# Shaping a nanobody to a DUF1918 protein

An arginine supplies the only positive charge in the site studied here, on a DUF1918 domain-containing protein from Mycolicibacterium. The rest of the site is a mix of aliphatic strand residues, glycines, aspartates, a threonine, and a loop cysteine and alanine. The binder is a nanobody, numbered sequentially along its chain rather than by an antibody scheme. Every structure and outcome below is a computer prediction, and none is a measurement.

Target sequence: MKERRYNGFEYIDVEDYEIGDRVIARYDAHLGPGKIVDVRDVCGVDLYIVKFDDPGRADGGYTDDALKRARTAGG

Starting nanobody: QVQLVESGGGLVQAGGSLRLSCAASGSTSNIIVMGWYRQAPGKQRELVAAILGTGITKYADSVKGRFTLSRDNAKNTVYLQMNSLKPEDTAVYYCNVFKDRDYWGQGTQVTVSS

Computed backbone of the complex, before any changes:
Amino acid sequence: MKERRYNGFEYIDVEDYEIGDRVIARYDAHLGPGKIVDVRDVCGVDLYIVKFDDPGRADGGYTDDALKRARTAGG
Amino acid sequence: QVQLVESGGGLVQAGGSLRLSCAASGSTSNIIVMGWYRQAPGKQRELVAAILGTGITKYADSVKGRFTLSRDNAKNTVYLQMNSLKPEDTAVYYCNVFKDRDYWGQGTQVTVSS
Repeated sequence: MKERRYNGFEYIDVEDYEIGDRVIARYDAHLGPGKIVDVRDVCGVDLYIVKFDDPGRADGGYTDDALKRARTAGG
Repeated sequence: QVQLVESGGGLVQAGGSLRLSCAASGSTSNIIVMGWYRQAPGKQRELVAAILGTGITKYADSVKGRFTLSRDNAKNTVYLQMNSLKPEDTAVYYCNVFKDRDYWGQGTQVTVSS
């Protein structure tokens, strides 16, 4: 499900994510794509744990507005 | 390997203040969440306050406006300033760090007398 949200600069589409979804960090796109591997509740806010495809990248935690869906890579 | 050392707990009268400290050492790069939980006798452990890697802080509703979490990045230390303390704040307070898994401190007792 999508939601449009104003972040102080632009309107963005904020999606409902689940474990297994492929994503990019919206504000750190240089980290490349990754996969949501866990979700933690932090005082009523979902924090999505992303494992990046680059094995040299450490996992990161993101709120829904800090993510966007990654493009599907061709085989 | 992250090691956590809490300090600052103790006995205080209702309405008083305490400041808890948690110093992190070891492999402290790439910390995703750092914060405080508490557990009172006979109750489940609950999240009190957390700071995300982005710097955003979140608080349990029961402590909003009374507790302030802050971080000193130079010392890899978080502080929990607890004001207007109530007897129901009585608990063991645990520092927590999440990066690849959860790391926990030993806990520090906070007792608020009426």

At the start, binder Asp102 forms a salt bridge with target Arg40, and binder Phe98 lies against target Arg40 and Ile49. Binder Leu47, Leu52 and Lys58 gather around target Val42, while binder Asn30 and Ile32 reach toward target Ala58 and Gly60, respectively. All changes are in the binder, and each mutant is compared with the working design, the best one so far.

## CDR2 and CDR3 against the target's strands

Does Leu52Phe make a stronger or a weaker binder? Weaker, by prediction. Leu52, in CDR2, rests on target Val42 and Leu47, whereas the mutant cannot be placed on the target with confidence. Phenylalanine is also hydrophobic, but its broad, rigid ring may fit poorly here.

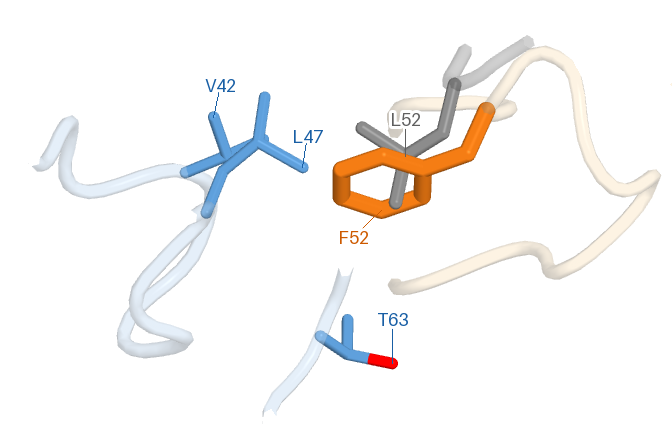
Leu52Phe beside target Val42, Leu47 and Thr63, with the old side chain gray, the new one orange and target residues blue. Only one of the repeated predictions is pictured each time, with dashes for its possible hydrogen bonds; a bond that most other predictions lack is treated as absent in the text.

Does Ala50Val + Phe98Tyr + Asp102Glu lose grip on the target? Yes, its modelled grip loosens. Ala50 in CDR2 only grazes target Val42, while Phe98 and Asp102 in CDR3 both engage target Arg40. Each change is conservative but adds bulk or length. With no reliable pose for the mutant, none can be singled out.

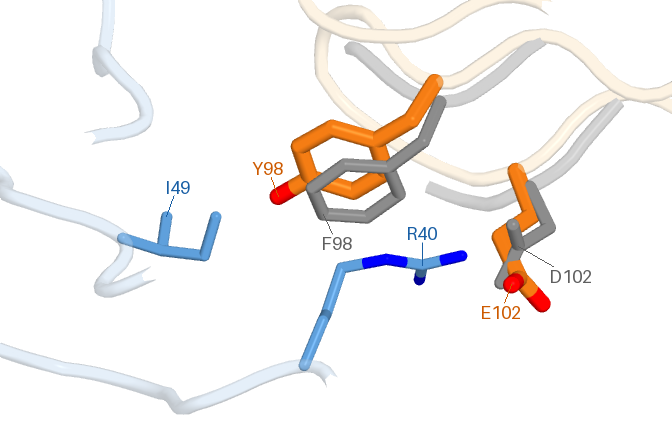
Phe98Tyr and Asp102Glu near target Arg40 and Ile49, with the mutant laid onto the earlier design's pose.

Can Phe98Leu out-bind the working design? No, it is predicted to fall short. Phe98 covers target Arg40 and Ile49, and the leucine mutant has no convincing pose. In this background, the smaller side chain may offer too little surface to hold the complex in place.

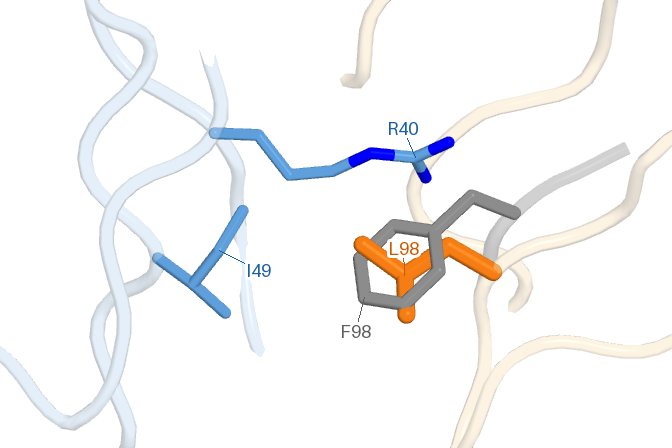
Phe98Leu near target Arg40 and Ile49.

Is Leu52Ile + Tyr59Asp + Phe98Met a stronger or a weaker binder? It is expected to be weaker. The changes reshape the side chain on target Val42 and Leu47, put a charge where CDR2 brushes target Cys43, and remove the ring on target Arg40 and Ile49. The mutant's placement is too uncertain to separate these effects.

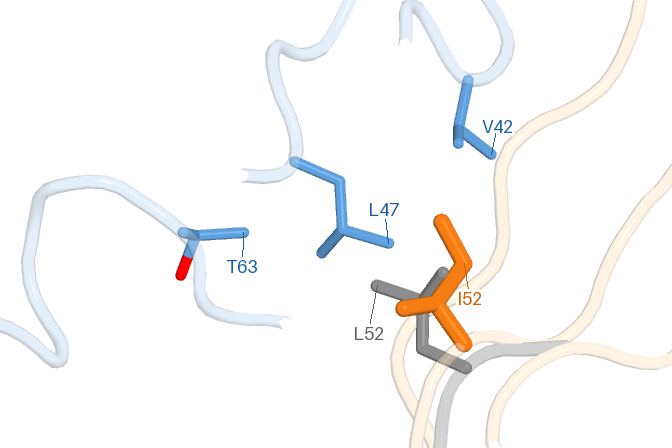
Leu52Ile near target Val42, Leu47 and Thr63, with the mutant superposed on the earlier design's pose.

## The patch around target Val42

Does Thr54Asn + Lys58Tyr + Phe98Leu lose grip? No, its predicted grip tightens greatly, and it becomes the working design. Position 54 in CDR2 has no lasting target contact before or after. Tyr58 meets the same target Val42, Cys43 and Val45 as the lysine, but presents a flat, uncharged ring to this nonpolar patch. Leu98 keeps target Arg40 and gives up Ile49, and binder Leu52 leaves target Val42.

Since Phe98Leu alone is unfavorable in the starting design, the tyrosine is a plausible source of the gain. This mutant does not isolate it, however, and the changes may depend on each other.

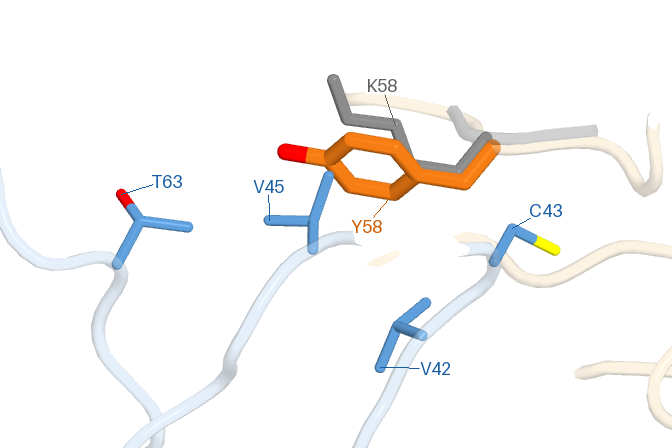
Lys58Tyr with target Val42, Cys43, Val45 and Thr63.

Can Val33Leu out-bind the working design? Yes, the prediction says it can, and the change is carried forward. Val33, in CDR1, scarcely reaches target Leu47, whereas Leu33 settles against target Val42. The extra carbon probably lets a hydrophobic side chain span a gap that valine leaves open.

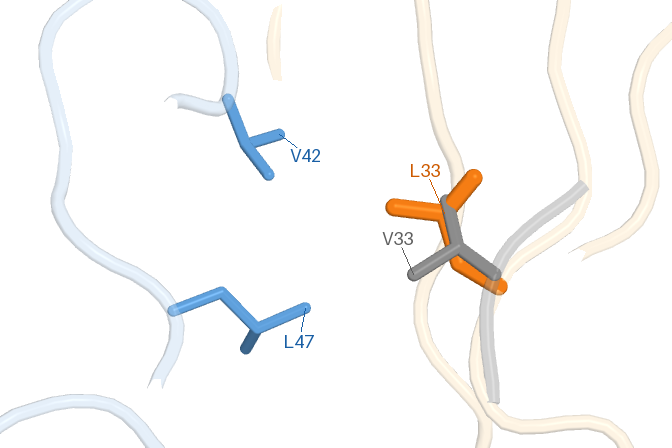
Val33Leu with target Val42 and Leu47.

Does Tyr58Ile give stronger or weaker binding? Weaker, as computed. Isoleucine keeps target Val42 and Val45 but loses Cys43. Binder Ile32 also loses a contact it now has with target Asp59. Being hydrophobic is apparently not enough at position 58, and the ring's breadth may matter.

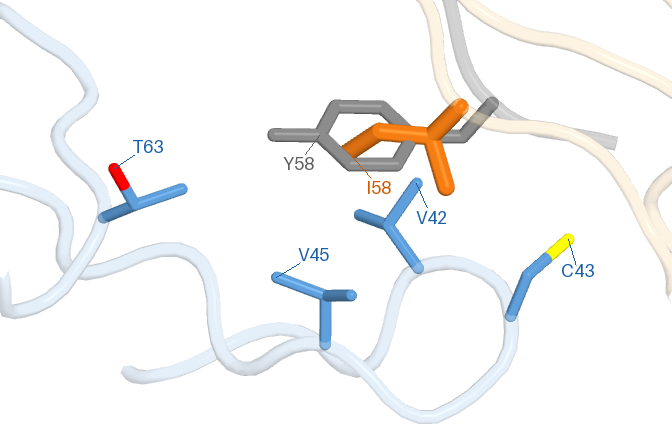
Tyr58Ile with target Val42, Cys43, Val45 and Thr63.

Does Leu33Val + Tyr59Asn + Leu98Val loosen the hold on the target? Yes, the predicted hold is far looser. The side chains on target Val42 and Arg40 both shorten, the ring near target Cys43 goes, and no dependable pose remains. Undoing the favorable leucine at 33 probably contributes, but the loss cannot be divided among the three.

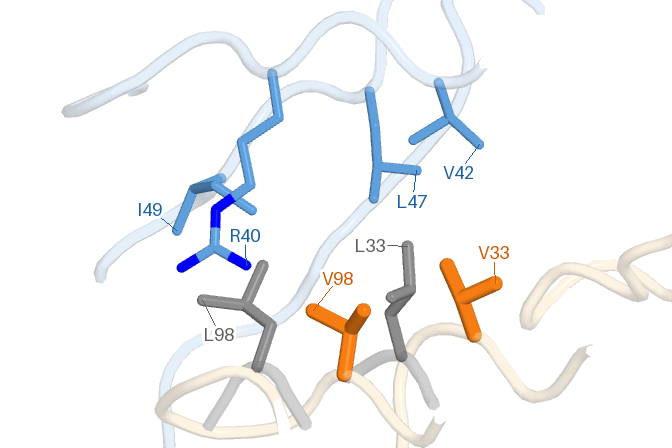
Leu98Val and Leu33Val near target Arg40, Val42, Leu47 and Ile49.

Can Tyr58Val bind better than the working design? No, it is modelled to fall far short. Valine touches target Val42 and Cys43 but misses Val45, and binder Ile32 again parts from target Asp59. Like isoleucine, it covers only part of the patch that tyrosine spans.

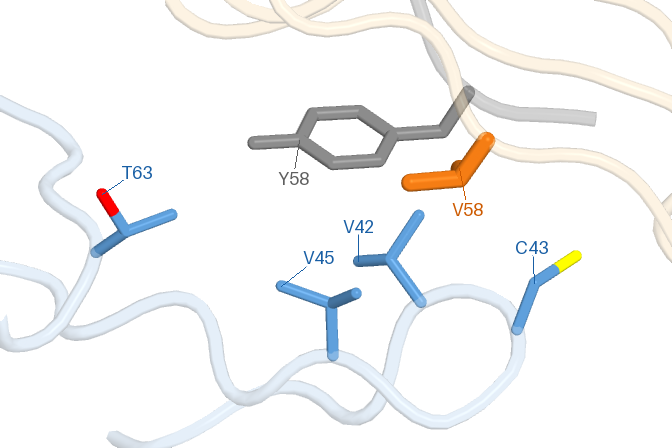
Tyr58Val with target Val42, Cys43, Val45 and Thr63.

## The three binder loops and their partners

Would you call Leu98Trp a stronger or a weaker binder? Much weaker, according to the prediction. Leu98 lies on target Arg40 alone, while tryptophan reaches both Arg40 and Ile49. The contacts do not explain the drop. The bulky ring may be hard to accommodate, so an added contact is no guarantee of a better fit.

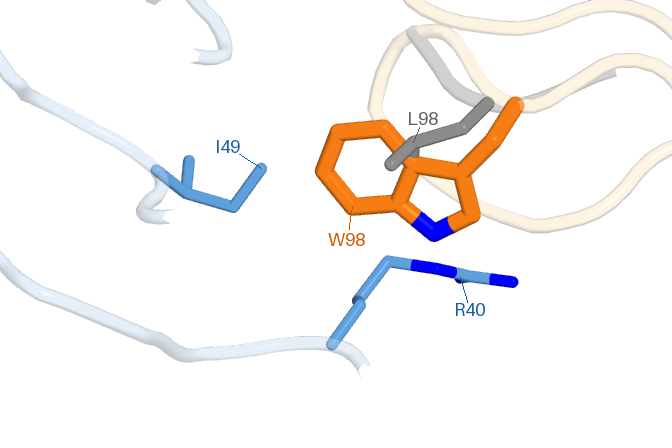
Leu98Trp with target Arg40 and Ile49.

Does Leu52Phe + Tyr58Thr + Tyr59Trp lose grip? Yes, its computed grip loosens sharply. Larger rings replace the residues at target Leu47 and beside Cys43, and a small polar side chain replaces the tyrosine across target Val42, Cys43 and Val45. No trustworthy pose emerges. Earlier single changes at 52 and 58 make both suspect.

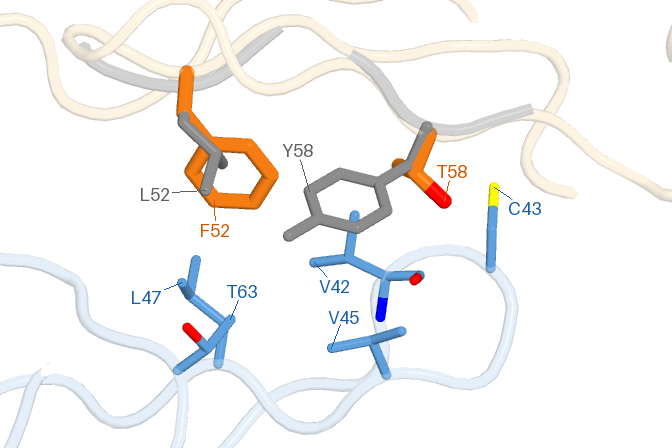
Tyr58Thr and Leu52Phe near target Val42, Cys43, Val45, Leu47 and Thr63, with the mutant laid onto the earlier design's pose.

Can Ile32Asn out-bind the working design? No, its predicted binding is far weaker. Ile32, in CDR1, nestles against target Ile49, Asp59 and Gly60. Asparagine keeps only Gly60 of these and adds a hydrogen bond to the backbone of target Gly61, while binder Asn30 loses target Ala58. The new bond apparently cannot repay the lost packing, perhaps because an amide already bonds well with water.

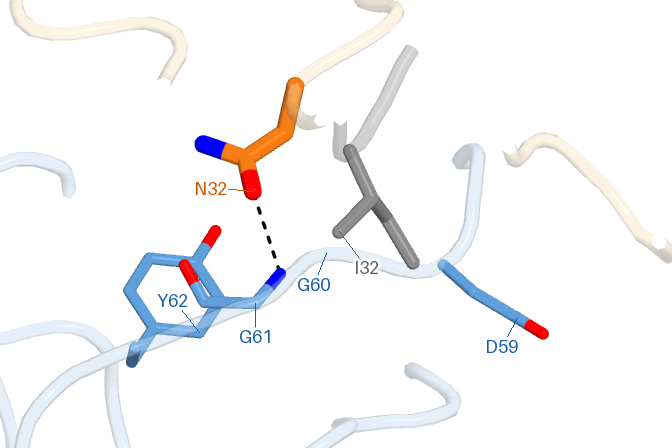
Ile32Asn with target Asp59, Gly60, Gly61 and Tyr62, the old binder laid onto the new pose.

Is Leu33Ser + Tyr58His + Leu98Ile stronger or weaker? It is expected to bind much more weakly. Serine removes the hydrophobic reach to target Val42, histidine brings a smaller, more polar ring to the Val42, Cys43 and Val45 patch, and isoleucine moves the branch point beside target Arg40. The mutant lacks a credible pose, leaving each change's share unknown.

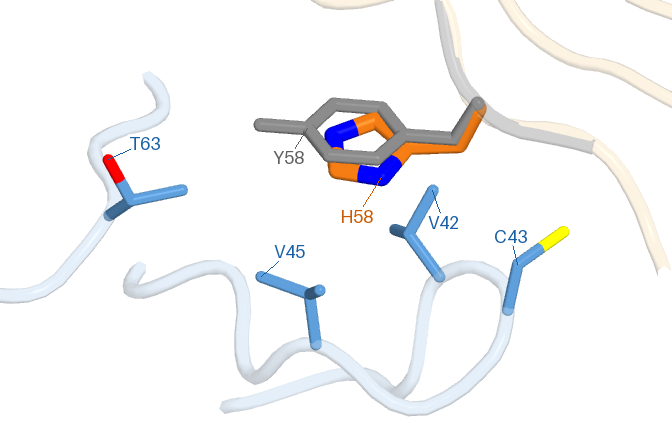
Tyr58His near target Val42, Cys43, Val45 and Thr63, with the mutant superposed on the earlier design's pose.

Does Leu52Ala + Tyr58Asn + Leu98Phe give up grip? Yes, a great deal of it in the model. Ala52 loses target Leu47, and Asn58 keeps target Cys43 and Val45 but loses Val42. Phe98 adds target Ile49 to Arg40, and binder Leu33 picks up target Leu47. These gains seem not to offset the thinner cover from CDR2, though no change is tested alone here.

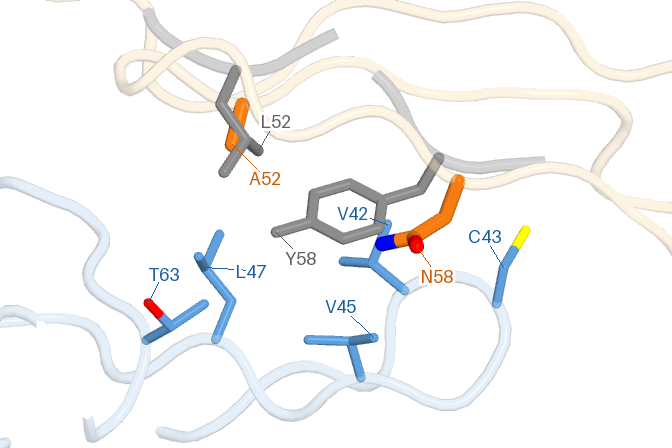
Tyr58Asn and Leu52Ala with target Val42, Cys43, Val45, Leu47 and Thr63.

## Between target Cys43 and Arg40

Can Tyr59Trp outdo the working design? No, it falls short in predicted binding. Either ring only skims target Cys43, so the contacts offer no explanation. An indirect effect on neighboring binder Tyr58 is one possibility.

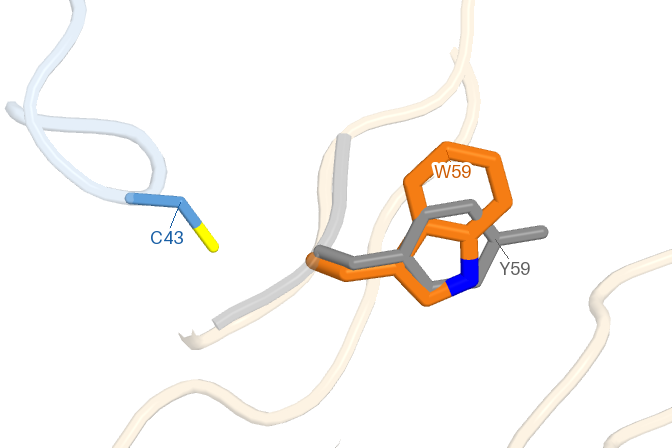
Tyr59Trp beside target Cys43.

Does Leu33Arg make a stronger or a weaker binder? A far weaker one, by prediction. Leucine sits on target Val42, whereas the arginine mutant has no well-defined pose. Burying a charge against a hydrophobic surface is costly, and target Arg40 may add repulsion.

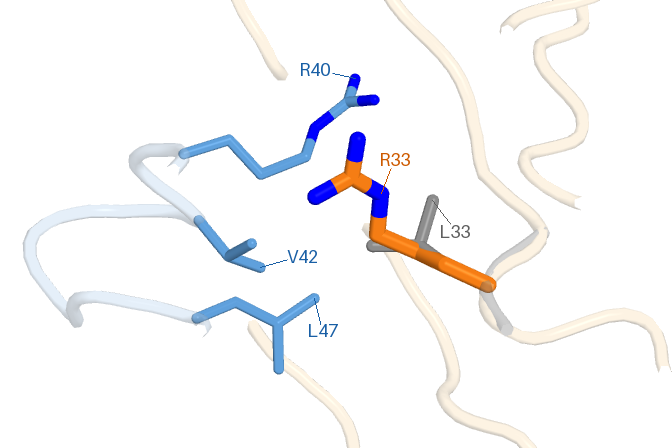
Leu33Arg near target Arg40, Val42 and Leu47, with the mutant laid onto the earlier design's pose.

Does Ile32Gln lose its hold? Yes, the modelled hold slackens greatly. Isoleucine's packing on target Ile49, Asp59 and Gly60 gives way to an uncertain pose. Both amides tried here fare badly, which suggests that the position needs nonpolar surface.

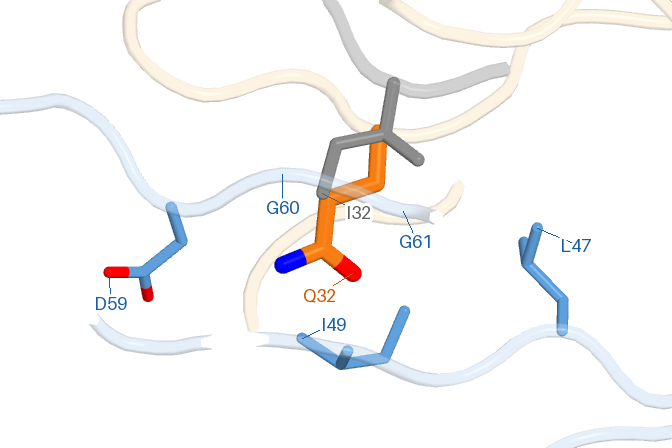
Ile32Gln near target Leu47, Ile49, Asp59, Gly60 and Gly61.

Can Asp102Arg out-bind the working design? No, it is predicted to trail by a wide margin. Asp102 pairs with target Arg40, and the mutant cannot be confidently positioned. Reversing the charge removes the salt bridge and probably sets two positive groups against each other.

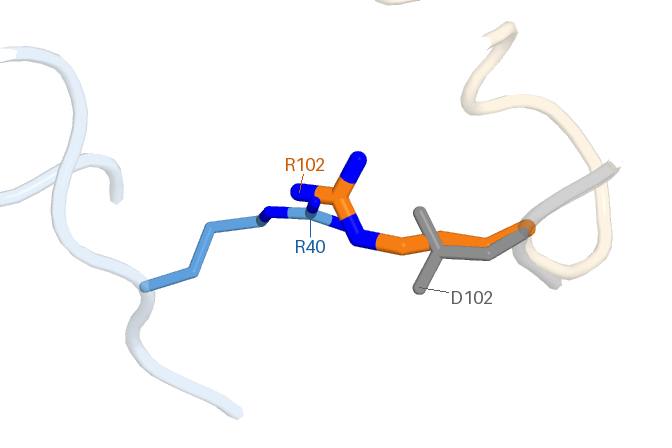
Asp102Arg near target Arg40, with the mutant superposed on the earlier design's pose.

Is Tyr58Ala a stronger or a weaker binder? Weaker, as modelled. Alanine keeps target Val42 but reaches neither Cys43 nor Val45, which again suggests that broad cover helps. Yet it costs less than the larger valine does, an order the contacts do not explain.

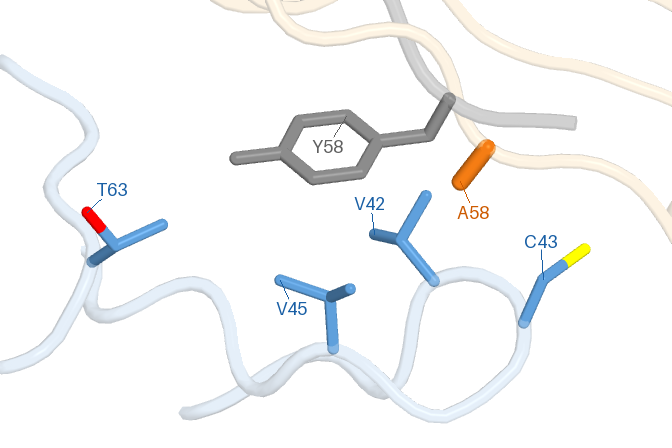
Tyr58Ala with target Val42, Cys43, Val45 and Thr63.

## What this target wants

The best design overall carries Val33Leu + Thr54Asn + Lys58Tyr + Phe98Leu. Its predicted binding is far better than that of the starting nanobody, although confidence in the modelled interface is only moderate.

Final nanobody: QVQLVESGGGLVQAGGSLRLSCAASGSTSNIILMGWYRQAPGKQRELVAAILGNGITYYADSVKGRFTLSRDNAKNTVYLQMNSLKPEDTAVYYCNVLKDRDYWGQGTQVTVSS

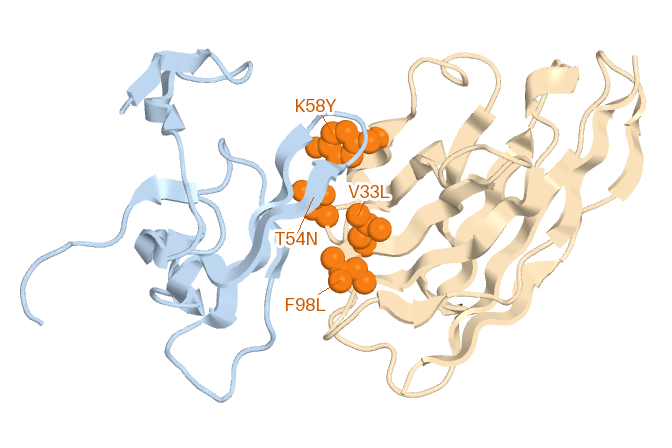
The whole final complex, with the target pale blue, the binder pale orange and side chains that differ from the start as orange spheres.

The predictions favor broad, uncharged cover of target Val42, Cys43 and Val45. Tyrosine at binder position 58 spans all three and beats isoleucine, valine and alanine. Leucine at 33 reaches target Val42 and beats both valine and arginine. Binder Leu47, never varied, lies on the same patch, and binder Leu52 rests on target Leu47.

At target Arg40, the predictions favor keeping the negative charge of binder Asp102. Framework Tyr37 of the binder also hydrogen-bonds to this arginine in the final model, and binder Leu98 lies alongside it. Position 98 seems to depend on context: phenylalanine beats leucine in the starting design, yet leucine serves in the final one, where tryptophan does far worse.

Against target Ile49, Asp59 and Gly60, the predictions favor nonpolar isoleucine at binder position 32, with binder Asn30 nearby on target Ala58. The changes they argue against are amides at 32, positive charge at 33 or 102, small or branched replacements for the ring at 58, and extra bulk in the form of phenylalanine at 52 or tryptophan at 59 or 98.